Point mutations in an antibody Fv against a tail fiber assembly protein

The target is a tail fiber assembly protein from Enterobacteriaceae, possibly one domain of it.

Target sequence: MDNKMLTLKNLTRYTPETYISGVIYLRDDEGNDWYESQKLFREDTWKIVYGDDGIICSCAKDVSMLYPVDMSVTEVEALPAGFDADLTWRFDGTSIVKIPQQSV

Starting antibody Fv, with VH called HC and VL called LC, each numbered sequentially: VH: QVQLQESGPGLVKPSETLSVTCTVSGGSIFFGSYIWGWIRQPPGKGLEWIGSIFHIRRTYYNPSLKSRVTISVDTSKNQFSLKLSSVTAADTAVYYCARGTLNEGGFLYFGGQPPFEHWGQGTLVTVSS VL: DIQMTQSPSTLSASVGDSVTITCRASQSIDSFLAWYQQKPGKAPKLLIYKASTLQSGVPSRFSGSGSGTEFTLTISSLQPDDFATYYCQQFEDSPTTFGQGTKLEIK

Here is the predicted structure of the unmutated complex.
Amino acid sequence: MDNKMLTLKNLTRYTPETYISGVIYLRDDEGNDWYESQKLFREDTWKIVYGDDGIICSCAKDVSMLYPVDMSVTEVEALPAGFDADLTWRFDGTSIVKIPQQSV
Amino acid sequence: QVQLQESGPGLVKPSETLSVTCTVSGGSIFFGSYIWGWIRQPPGKGLEWIGSIFHIRRTYYNPSLKSRVTISVDTSKNQFSLKLSSVTAADTAVYYCARGTLNEGGFLYFGGQPPFEHWGQGTLVTVSS
Amino acid sequence: DIQMTQSPSTLSASVGDSVTITCRASQSIDSFLAWYQQKPGKAPKLLIYKASTLQSGVPSRFSGSGSGTEFTLTISSLQPDDFATYYCQQFEDSPTTFGQGTKLEIK
Repeated sequence: MDNKMLTLKNLTRYTPETYISGVIYLRDDEGNDWYESQKLFREDTWKIVYGDDGIICSCAKDVSMLYPVDMSVTEVEALPAGFDADLTWRFDGTSIVKIPQQSV
Repeated sequence: QVQLQESGPGLVKPSETLSVTCTVSGGSIFFGSYIWGWIRQPPGKGLEWIGSIFHIRRTYYNPSLKSRVTISVDTSKNQFSLKLSSVTAADTAVYYCARGTLNEGGFLYFGGQPPFEHWGQGTLVTVSS
Repeated sequence: DIQMTQSPSTLSASVGDSVTITCRASQSIDSFLAWYQQKPGKAPKLLIYKASTLQSGVPSRFSGSGSGTEFTLTISSLQPDDFATYYCQQFEDSPTTFGQGTKLEIK
């Protein structure tokens, strides 16, 4: 159980039977609720938010700070050297990688 | 303490592109659950929401302006900018940048367009020949 | 678009008075209404959000109420600092929209 990192894929809006008016509820592809799933993330990891193209647009150590509407969340132990919020990094399903530059 | 400050040319000719930049200090526009908005106010009149951006790439625009407006982010300078093309005298206004919180106590708000709790001082942009 | 209509447009009052400003939405916005105060030459300042929740640092003489389509801002025991223009904003649906404003003037 050492390096299995939690992922919530494709968090989309839904309406549960019991809800707080005005609060957005999300569930992933497996039906896991966003709020209930937050406790499953480790405190010492980075949580990255990315779209279906894998491009990372947000991150935090406190998962409750995220707004992952229509996106996926994965935890990773570290951010790569040179990581920046410039839309040039993507999650490939295992690692954070730099987006290849356009070739000729 | 987060602070926002608008900058840009105070005078724009008709048919040209209005451009205003908001510089954010005391907090990062990349991290956290904030929405960054542009609101304008013609002299002596009310407030009109122009558009907002969050996750540095997801934008929402007022449908009345959508064909002419672009909001962009430069995270290396901690700035976000408004461009409004094809301006007329009707676009003369004080332009405000502002921050809203999308997440309060871990709860996500409906619509993704919360109230704005931090505002810049505003900058007057006049459209005149 | 949800239209927000404020009343009255102008209100005259004296220090120590209590006043009420009304905001009406063209369709239900649940509780997703905010109130702002704006003084001449200054940016708007958030007073109240979610119809009745007081923003941090705002004096308790400001209060909000309402849900659905009718909302009120009440300012009890007016202070000289309270003479300003007040705006409501709905944030239930896109585009977010503001009322046209209520100017509170000293009598």

Structures and effects alike are computed, not measured: every effect reported here rests on how a structure prediction model scored the interface.

1. The first variant carried HC L102E/F107Y/Y109D together with LC F32E. In the starting design, the baseline here, three of these residues sat in CDR-H3: L102 packed against target Y67, F107 against target I20, V23 and Y35, and Y109 made only light contact with target G22, I24 and Y67. LC F32, in CDR-L1, packed on target G22. This variant was predicted to be a weaker binder than the baseline, which therefore stayed in place. The model did not settle on a placement for the new side chains, so no new contacts can be read. One plausible reason is that three acidic groups replaced aromatic or aliphatic ones on a largely nonpolar patch, but the four mutations cannot be separated.

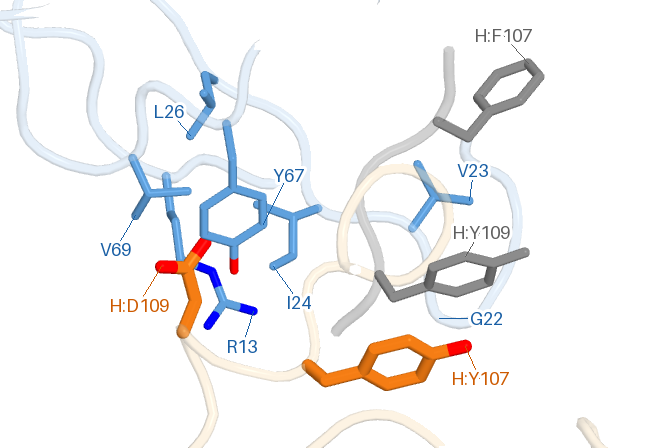
HC Y109D and F107Y laid onto the earlier design's pose, with old side chains in gray, new ones in orange and target residues including V23, I24 and Y67 in blue. Here and below, any dashes link polar atoms that lie close in one sampled model; a bond that most other predictions lack is treated as absent in the text.

2. The next variant was HC F31L/G106D/Y109P/G112R. F31, in CDR-H1, packed on target C59. The other three lay in CDR-H3 and touched the target only lightly: G106 near Y35, Q38 and S64, Y109 near G22, I24 and Y67, and G112 near Y67. Binding to the target was examined for this variant, and the predicted result was a loss relative to the baseline, which was kept. Again the modelled interface was too uncertain to show what the new residues touched. The contacts do not explain the loss, and no single mutation can be blamed.

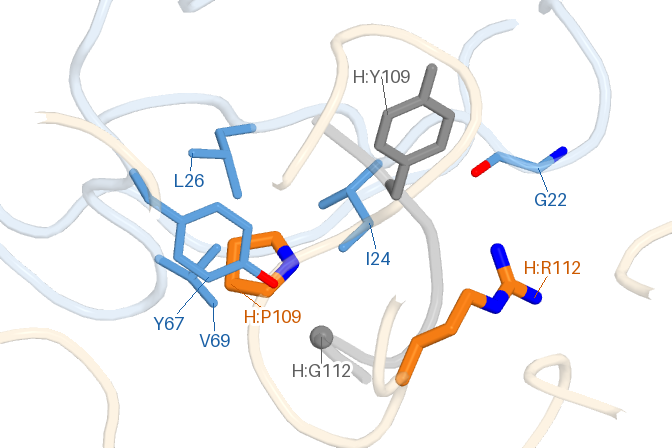
HC Y109P and G112R laid onto the earlier design's pose, near target G22, I24 and Y67.

3. HC N103V/L108I/F110D changed three CDR-H3 positions. The N103 side chain hydrogen-bonded to the backbone of target S64 and L66. L108 paired backbone to backbone with target I24, made a backbone hydrogen bond to Y35, and packed on L26, Y35 and Y67. F110 packed on target R13. For N103V/L108I/F110D against this target, the prediction was favorable, and the variant became the new baseline. V103 now packed on Y67, I108 kept its backbone hydrogen bonds while packing on I24 and Y67, and D110 gained a backbone pairing with G22 and packed on I24. Elsewhere, HC G32 gained a backbone hydrogen bond to S58, while LC F32 lost G22. The nonpolar contact of V103 with Y67 may have helped, though the three mutations were not isolated.

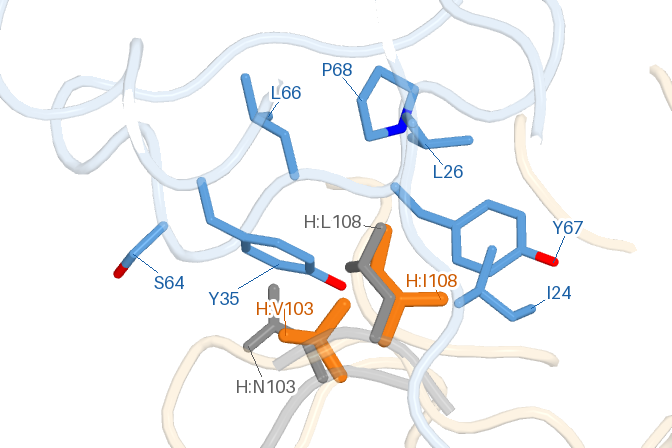
HC L108I and N103V beside target I24, Y35, S64, L66 and Y67.

4. HC G32Y replaced the CDR-H1 glycine whose backbone hydrogen-bonded to target S58. The predicted annotation was affinity-neutral, so the baseline did not change. Y32 packed on target M65 and the S58 hydrogen bond was gone. LC F32 regained G22, while HC I56 and T75 lost contact with D86, and HC R57 with C57. The likeliest reading is that the new aromatic contact was offset by what was lost.

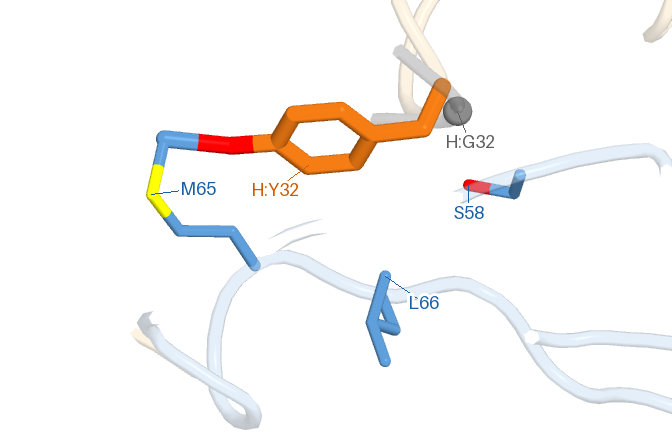
HC G32Y beside target S58, M65 and L66.

5. HC H55Q/I108Y/D110S combined one CDR-H2 mutation with two in CDR-H3. H55 packed on target C57, Y67 and M71, and its side chain hydrogen-bonded to the Y67 backbone. I108 packed on I24 and Y67 and held backbone hydrogen bonds to I24 and Y35. D110 paired through its backbone with G22 and packed on I24. All told, this variant was predicted to bind the target far more weakly, and the baseline stayed. No reliable new contacts could be read. Tyrosine is much larger than isoleucine and may not fit at 108, but this variant alone cannot show which mutation did the damage.

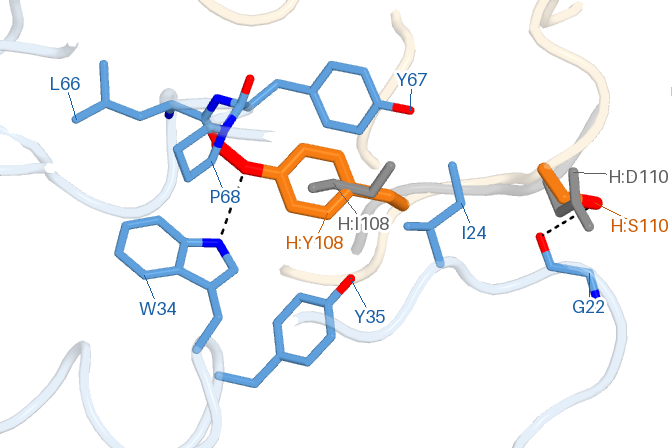
HC I108Y and D110S near target G22, I24, Y35 and Y67.

6. HC I108M tested the same CDR-H3 position alone, where I108 packed on target I24 and Y67 and held backbone hydrogen bonds to I24 and Y35. With this mutation adopted, the binder was predicted to bind the target about as before, so the baseline was retained. M108 kept both backbone interactions and reached further, adding L26, W34 and Y35 to its packing. Both side chains are nonpolar, which probably explains why the swap was tolerated; the wider contact brought no predicted gain.

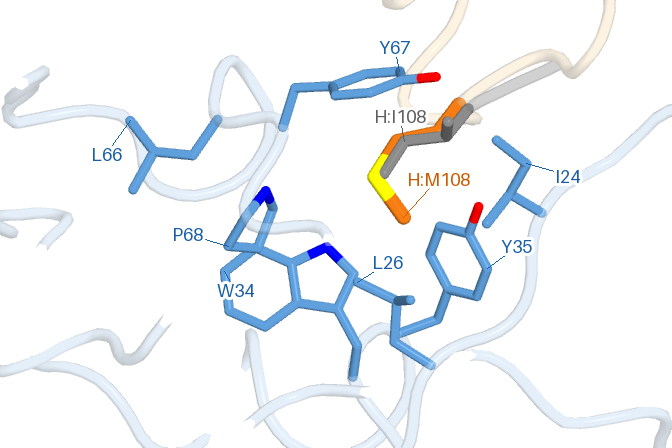
HC I108M among target I24, L26, W34, Y35 and Y67.

7. HC G106A added a single methyl group in CDR-H3, where G106 lay lightly against target Y35, Q38 and S64. The G106A variant was predicted to be a far weaker binder than the baseline, which stayed. The model gave no dependable placement for A106. Since alanine is the smallest possible step up from glycine, space here may be very tight.

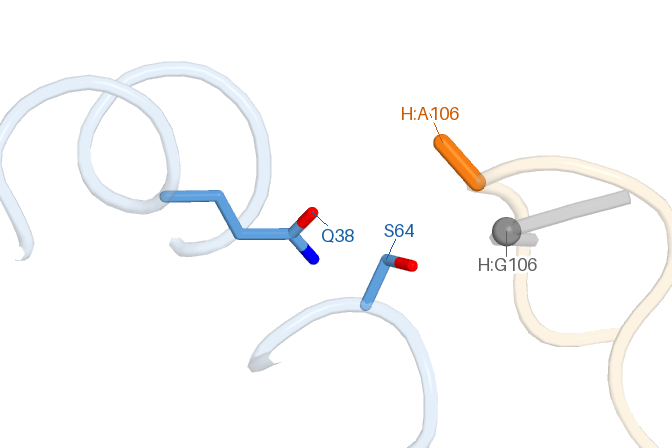
HC G106A near target Q38 and S64.

8. HC G106V put a branched, nonpolar side chain at the same glycine, with its light contacts to target Y35, Q38 and S64. Binding was examined for this variant too, and the predicted result was a large loss relative to the baseline, which was kept. V106 could not be placed with confidence. The result fits the same inference about limited room, and valine's nonpolar character offered no rescue.

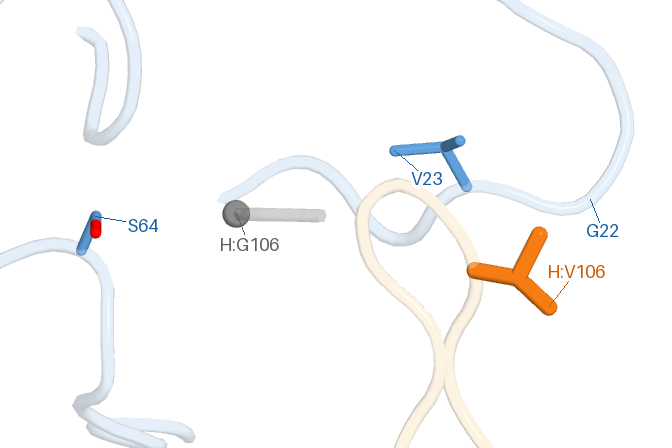
HC G106V laid onto the earlier design's pose, near target G22, V23 and S64.

9. HC G106H placed a larger, polar ring at this glycine, again in place of light contact with target Y35, Q38 and S64. G106H against the target was predicted to be strongly unfavorable, and the baseline stood. H106 had no trustworthy position in the model. With a small, a branched and a polar aromatic side chain now all tried here, size is the simplest shared explanation, although a need for glycine's backbone freedom would fit equally well.

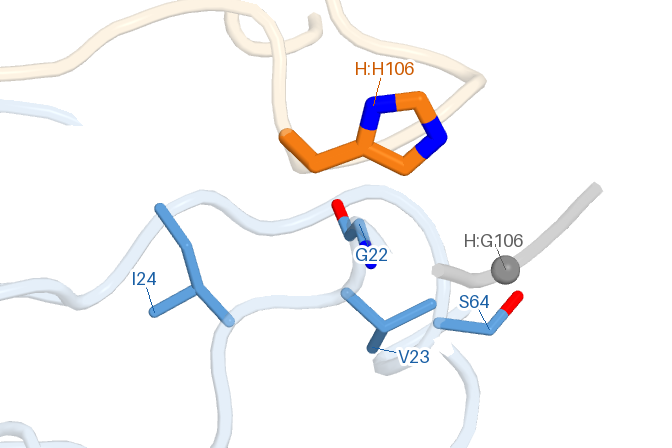
HC G106H laid onto the earlier design's pose, near target G22, V23, I24 and S64.

10. HC Y109I changed a CDR-H3 tyrosine that packed on target V23. The predicted annotation was affinity-neutral, and the baseline was unchanged. I109 made only slight contact with target G22 and I24, while neighboring HC D110 gained packing on G22. HC I56 and T75 both lost contact with D86. A nonpolar side chain seems acceptable beside this nonpolar stretch, and the aromatic ring does not look essential.

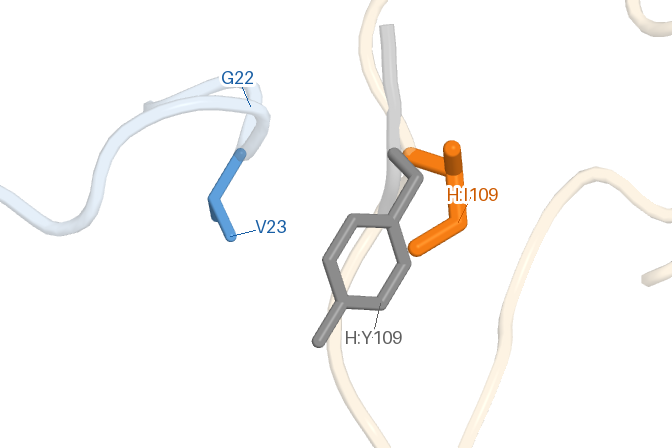
HC Y109I beside target G22 and V23.

11. HC F30V trimmed a CDR-H1 phenylalanine that packed on target D84 and A85. All told, the F30V variant was predicted to bind the target more strongly, and it became the new baseline. V30 only grazed C57, D84 and A85. LC F32 regained G22, but HC G32 lost its backbone hydrogen bond to S58 and HC R57 its packing on C57. These contacts do not account for the improvement; at most, they suggest that a large aromatic group was not needed at this edge.

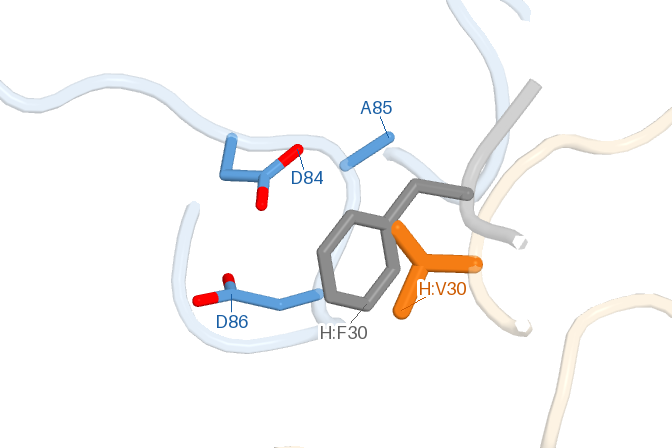
HC F30V beside target D84, A85 and D86.

12. HC F31E/S33A/G105D/F107I changed two positions in CDR-H1 and two in CDR-H3. F31 packed on target M65, and the S33 side chain hydrogen-bonded to the M65 backbone. G105 had no lasting contact, and F107 packed on I20, V23 and Y35. With these mutations adopted, the binder was predicted to bind the target more tightly, and the variant became the new baseline. E31 touched nothing consistently, A33 packed on M65 and paired with its backbone, D105 lightly met S64, and I107 kept only V23. HC G106 also gained backbone hydrogen bonds to Q38 and S64. Those new backbone interactions may underlie the gain, but the four mutations remain unseparated.

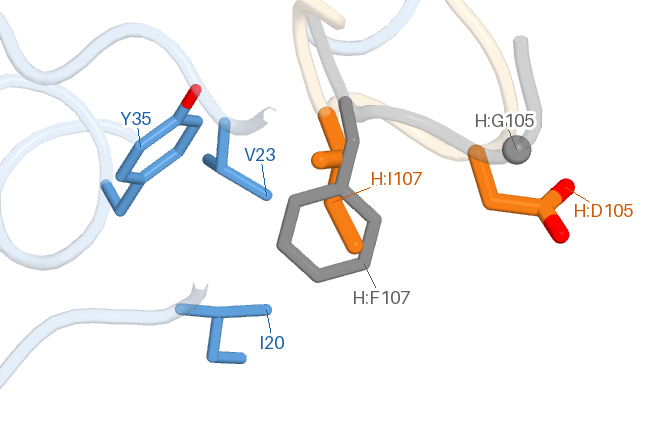
HC F107I and G105D near target I20, V23 and Y35.

13. HC I56K replaced a CDR-H2 isoleucine that packed on target D86 and L87. The I56K variant was predicted to be a far weaker binder than the baseline, which stayed. K56 still packed on L87 but lost D86, and HC H55 lost M71. A likely reason is that lysine's charge is poorly suited to nonpolar L87; the nearby acidic D86 did not compensate.

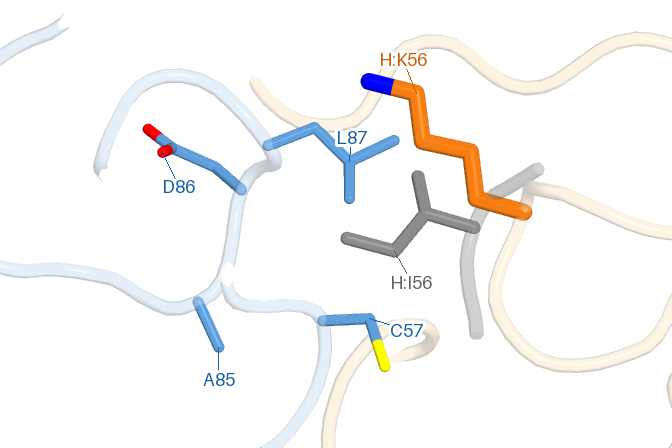
HC I56K beside target C57, A85, D86 and L87.

14. HC H55Q tested the CDR-H2 histidine by itself, where it packed on target C57, Y67 and M71. Binding was examined, and the predicted result was parity with the baseline, which was kept. Q55 packed on C57, and its side chain hydrogen-bonded to the Y67 backbone. That polar contact probably offset the lost packing. It also makes H55Q an unlikely main cause of the loss in variant 5, though the baseline had since changed.

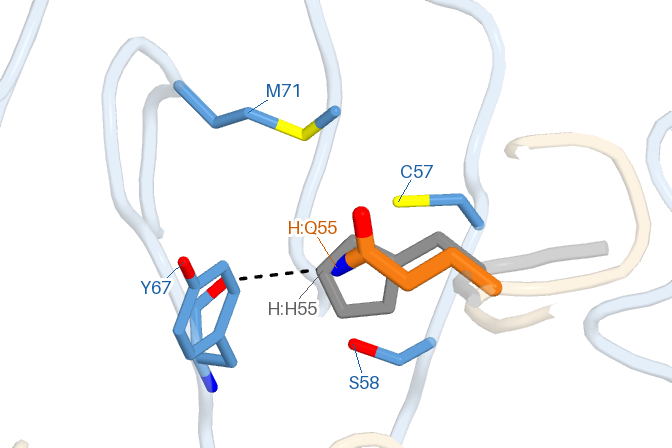
HC H55Q beside target C57, S58, Y67 and M71.

15. HC G106N/I108L/D110E altered three CDR-H3 residues. G106 held backbone hydrogen bonds to target Q38 and S64. I108 held its own to I24 and Y35 and packed on I24 and Y67. D110 paired with the G22 backbone and packed on G22 and I24. Against the target, this combination was predicted to be strongly unfavorable, and the baseline remained. The new contacts could not be resolved. Asparagine at 106 is the natural suspect given variants 7 to 9, but this variant does not isolate it.

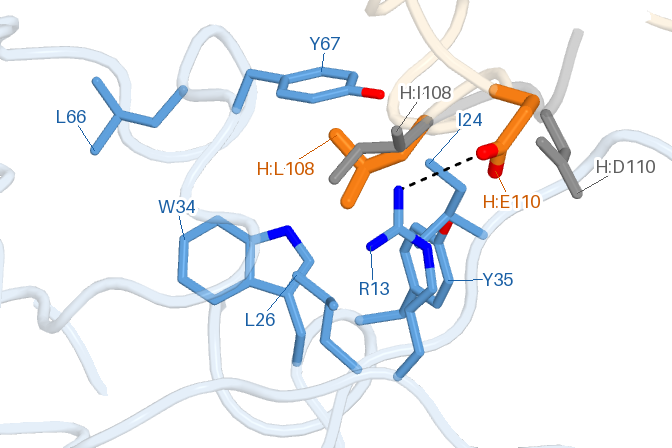
HC I108L and D110E near target R13, I24, Y35 and Y67.

16. HC R58N shortened a CDR-H2 arginine that by now only brushed target M71. The predicted annotation was affinity-enhancing, and the variant became the new baseline. N58 made no lasting contact with the target. The contacts do not show where the gain came from; losing a long, charged side chain beside nonpolar M71 may have helped.

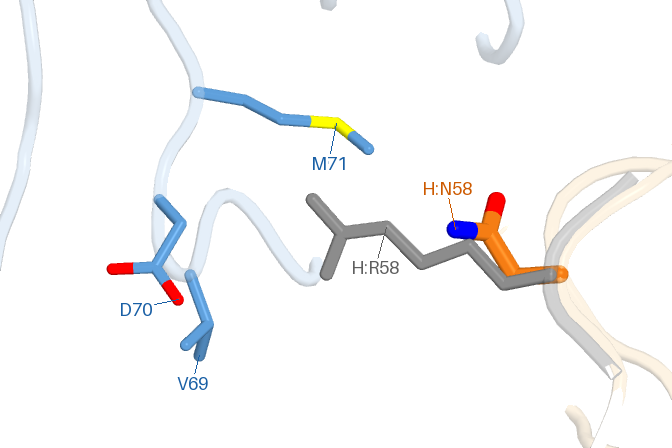
HC R58N near target V69, D70 and M71.

17. HC L102R changed the CDR-H3 leucine that packed on target Y67. All told, the L102R variant was predicted to bind the target far more weakly, and the baseline stayed. R102 still packed on Y67 and even hydrogen-bonded to it, while HC A33 shifted its packing from M65 to Y67 and HC I108 gained V69. The new hydrogen bond evidently did not compensate, perhaps because a charge replaced a nonpolar side chain.

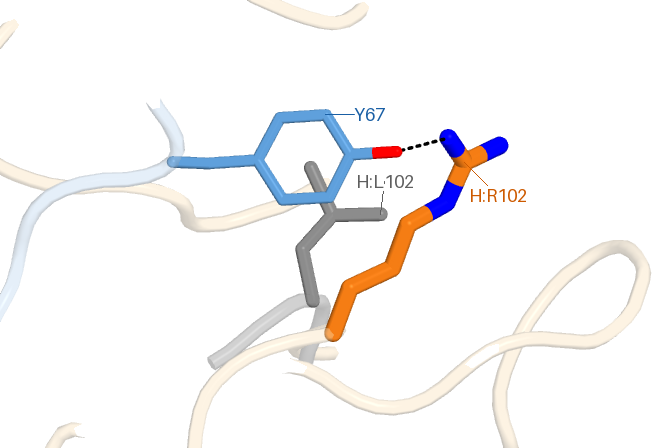
HC L102R beside target Y67.

18. HC D110E lengthened the CDR-H3 aspartate that paired with the G22 backbone and packed on target G22 and I24. With this mutation adopted, the binder was predicted to bind the target about as before, so the baseline was retained. E110 kept every one of those contacts. Both residues are acidic and differ little in size, which likely explains the tolerance.

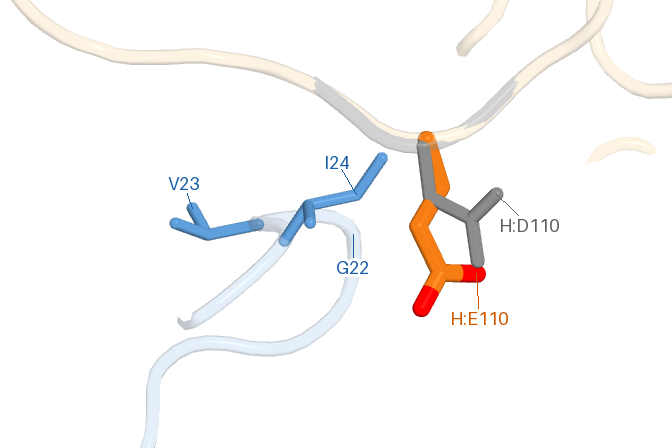
HC D110E beside target G22, V23 and I24.

The best design overall was therefore the R58N variant, which also carried the mutations adopted in variants 3, 11 and 12. It was predicted to bind far better than the starting design.

Final antibody Fv: VH: QVQLQESGPGLVKPSETLSVTCTVSGGSIVEGAYIWGWIRQPPGKGLEWIGSIFHIRNTYYNPSLKSRVTISVDTSKNQFSLKLSSVTAADTAVYYCARGTLVEDGIIYDGGQPPFEHWGQGTLVTVSS VL: DIQMTQSPSTLSASVGDSVTITCRASQSIDSFLAWYQQKPGKAPKLLIYKASTLQSGVPSRFSGSGSGTEFTLTISSLQPDDFATYYCQQFEDSPTTFGQGTKLEIK

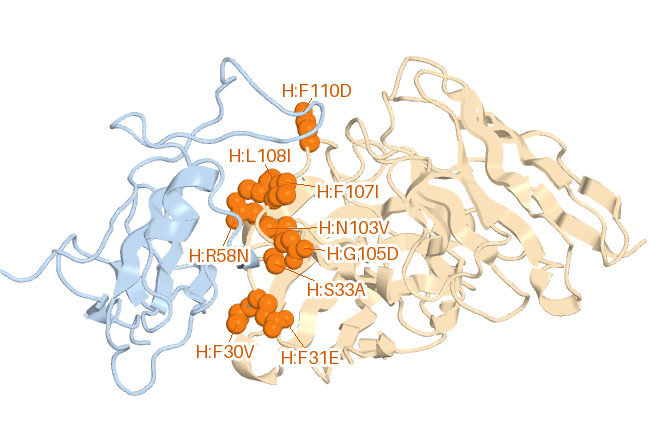
The whole final complex, with the target in pale blue, the binder in pale orange and the side chains that differ from the start as orange spheres.

The predictions favor a binder that holds this target mainly through its heavy chain, with CDR-H3 against target G22 to I24, Y35, Q38, S64 and Y67, and CDR-H2 against D53, C57, Y67, M71, D86 and L87. The clearest requirement is glycine at HC 106: alanine, valine and histidine each brought a large predicted loss on their own. HC 102 should stay nonpolar against Y67, since arginine was costly even with a new hydrogen bond, and HC 56 should stay nonpolar against L87, where lysine failed.

HC 108 suits a medium-sized aliphatic or similar nonpolar side chain that preserves the backbone hydrogen bonds to I24 and Y35. Isoleucine and methionine were equivalent, while tyrosine and leucine appeared in losing combinations that do not settle their own effects. An acidic residue works at HC 110, with aspartate and glutamate interchangeable. HC 55 accepts histidine or glutamine, and HC 109 accepts tyrosine or isoleucine. HC R57 forms a salt bridge with target D53 and is worth keeping, although it was never mutated.

At the edges, less was more: valine beat phenylalanine at HC 30, and asparagine beat arginine at HC 58. Valine at 103, and the changes at 31, 33, 105 and 107, came in favorable groups, so their separate values remain open. Above all, the predictions advise against adding any side chain at HC 106 or placing a positive charge at HC 56 or 102.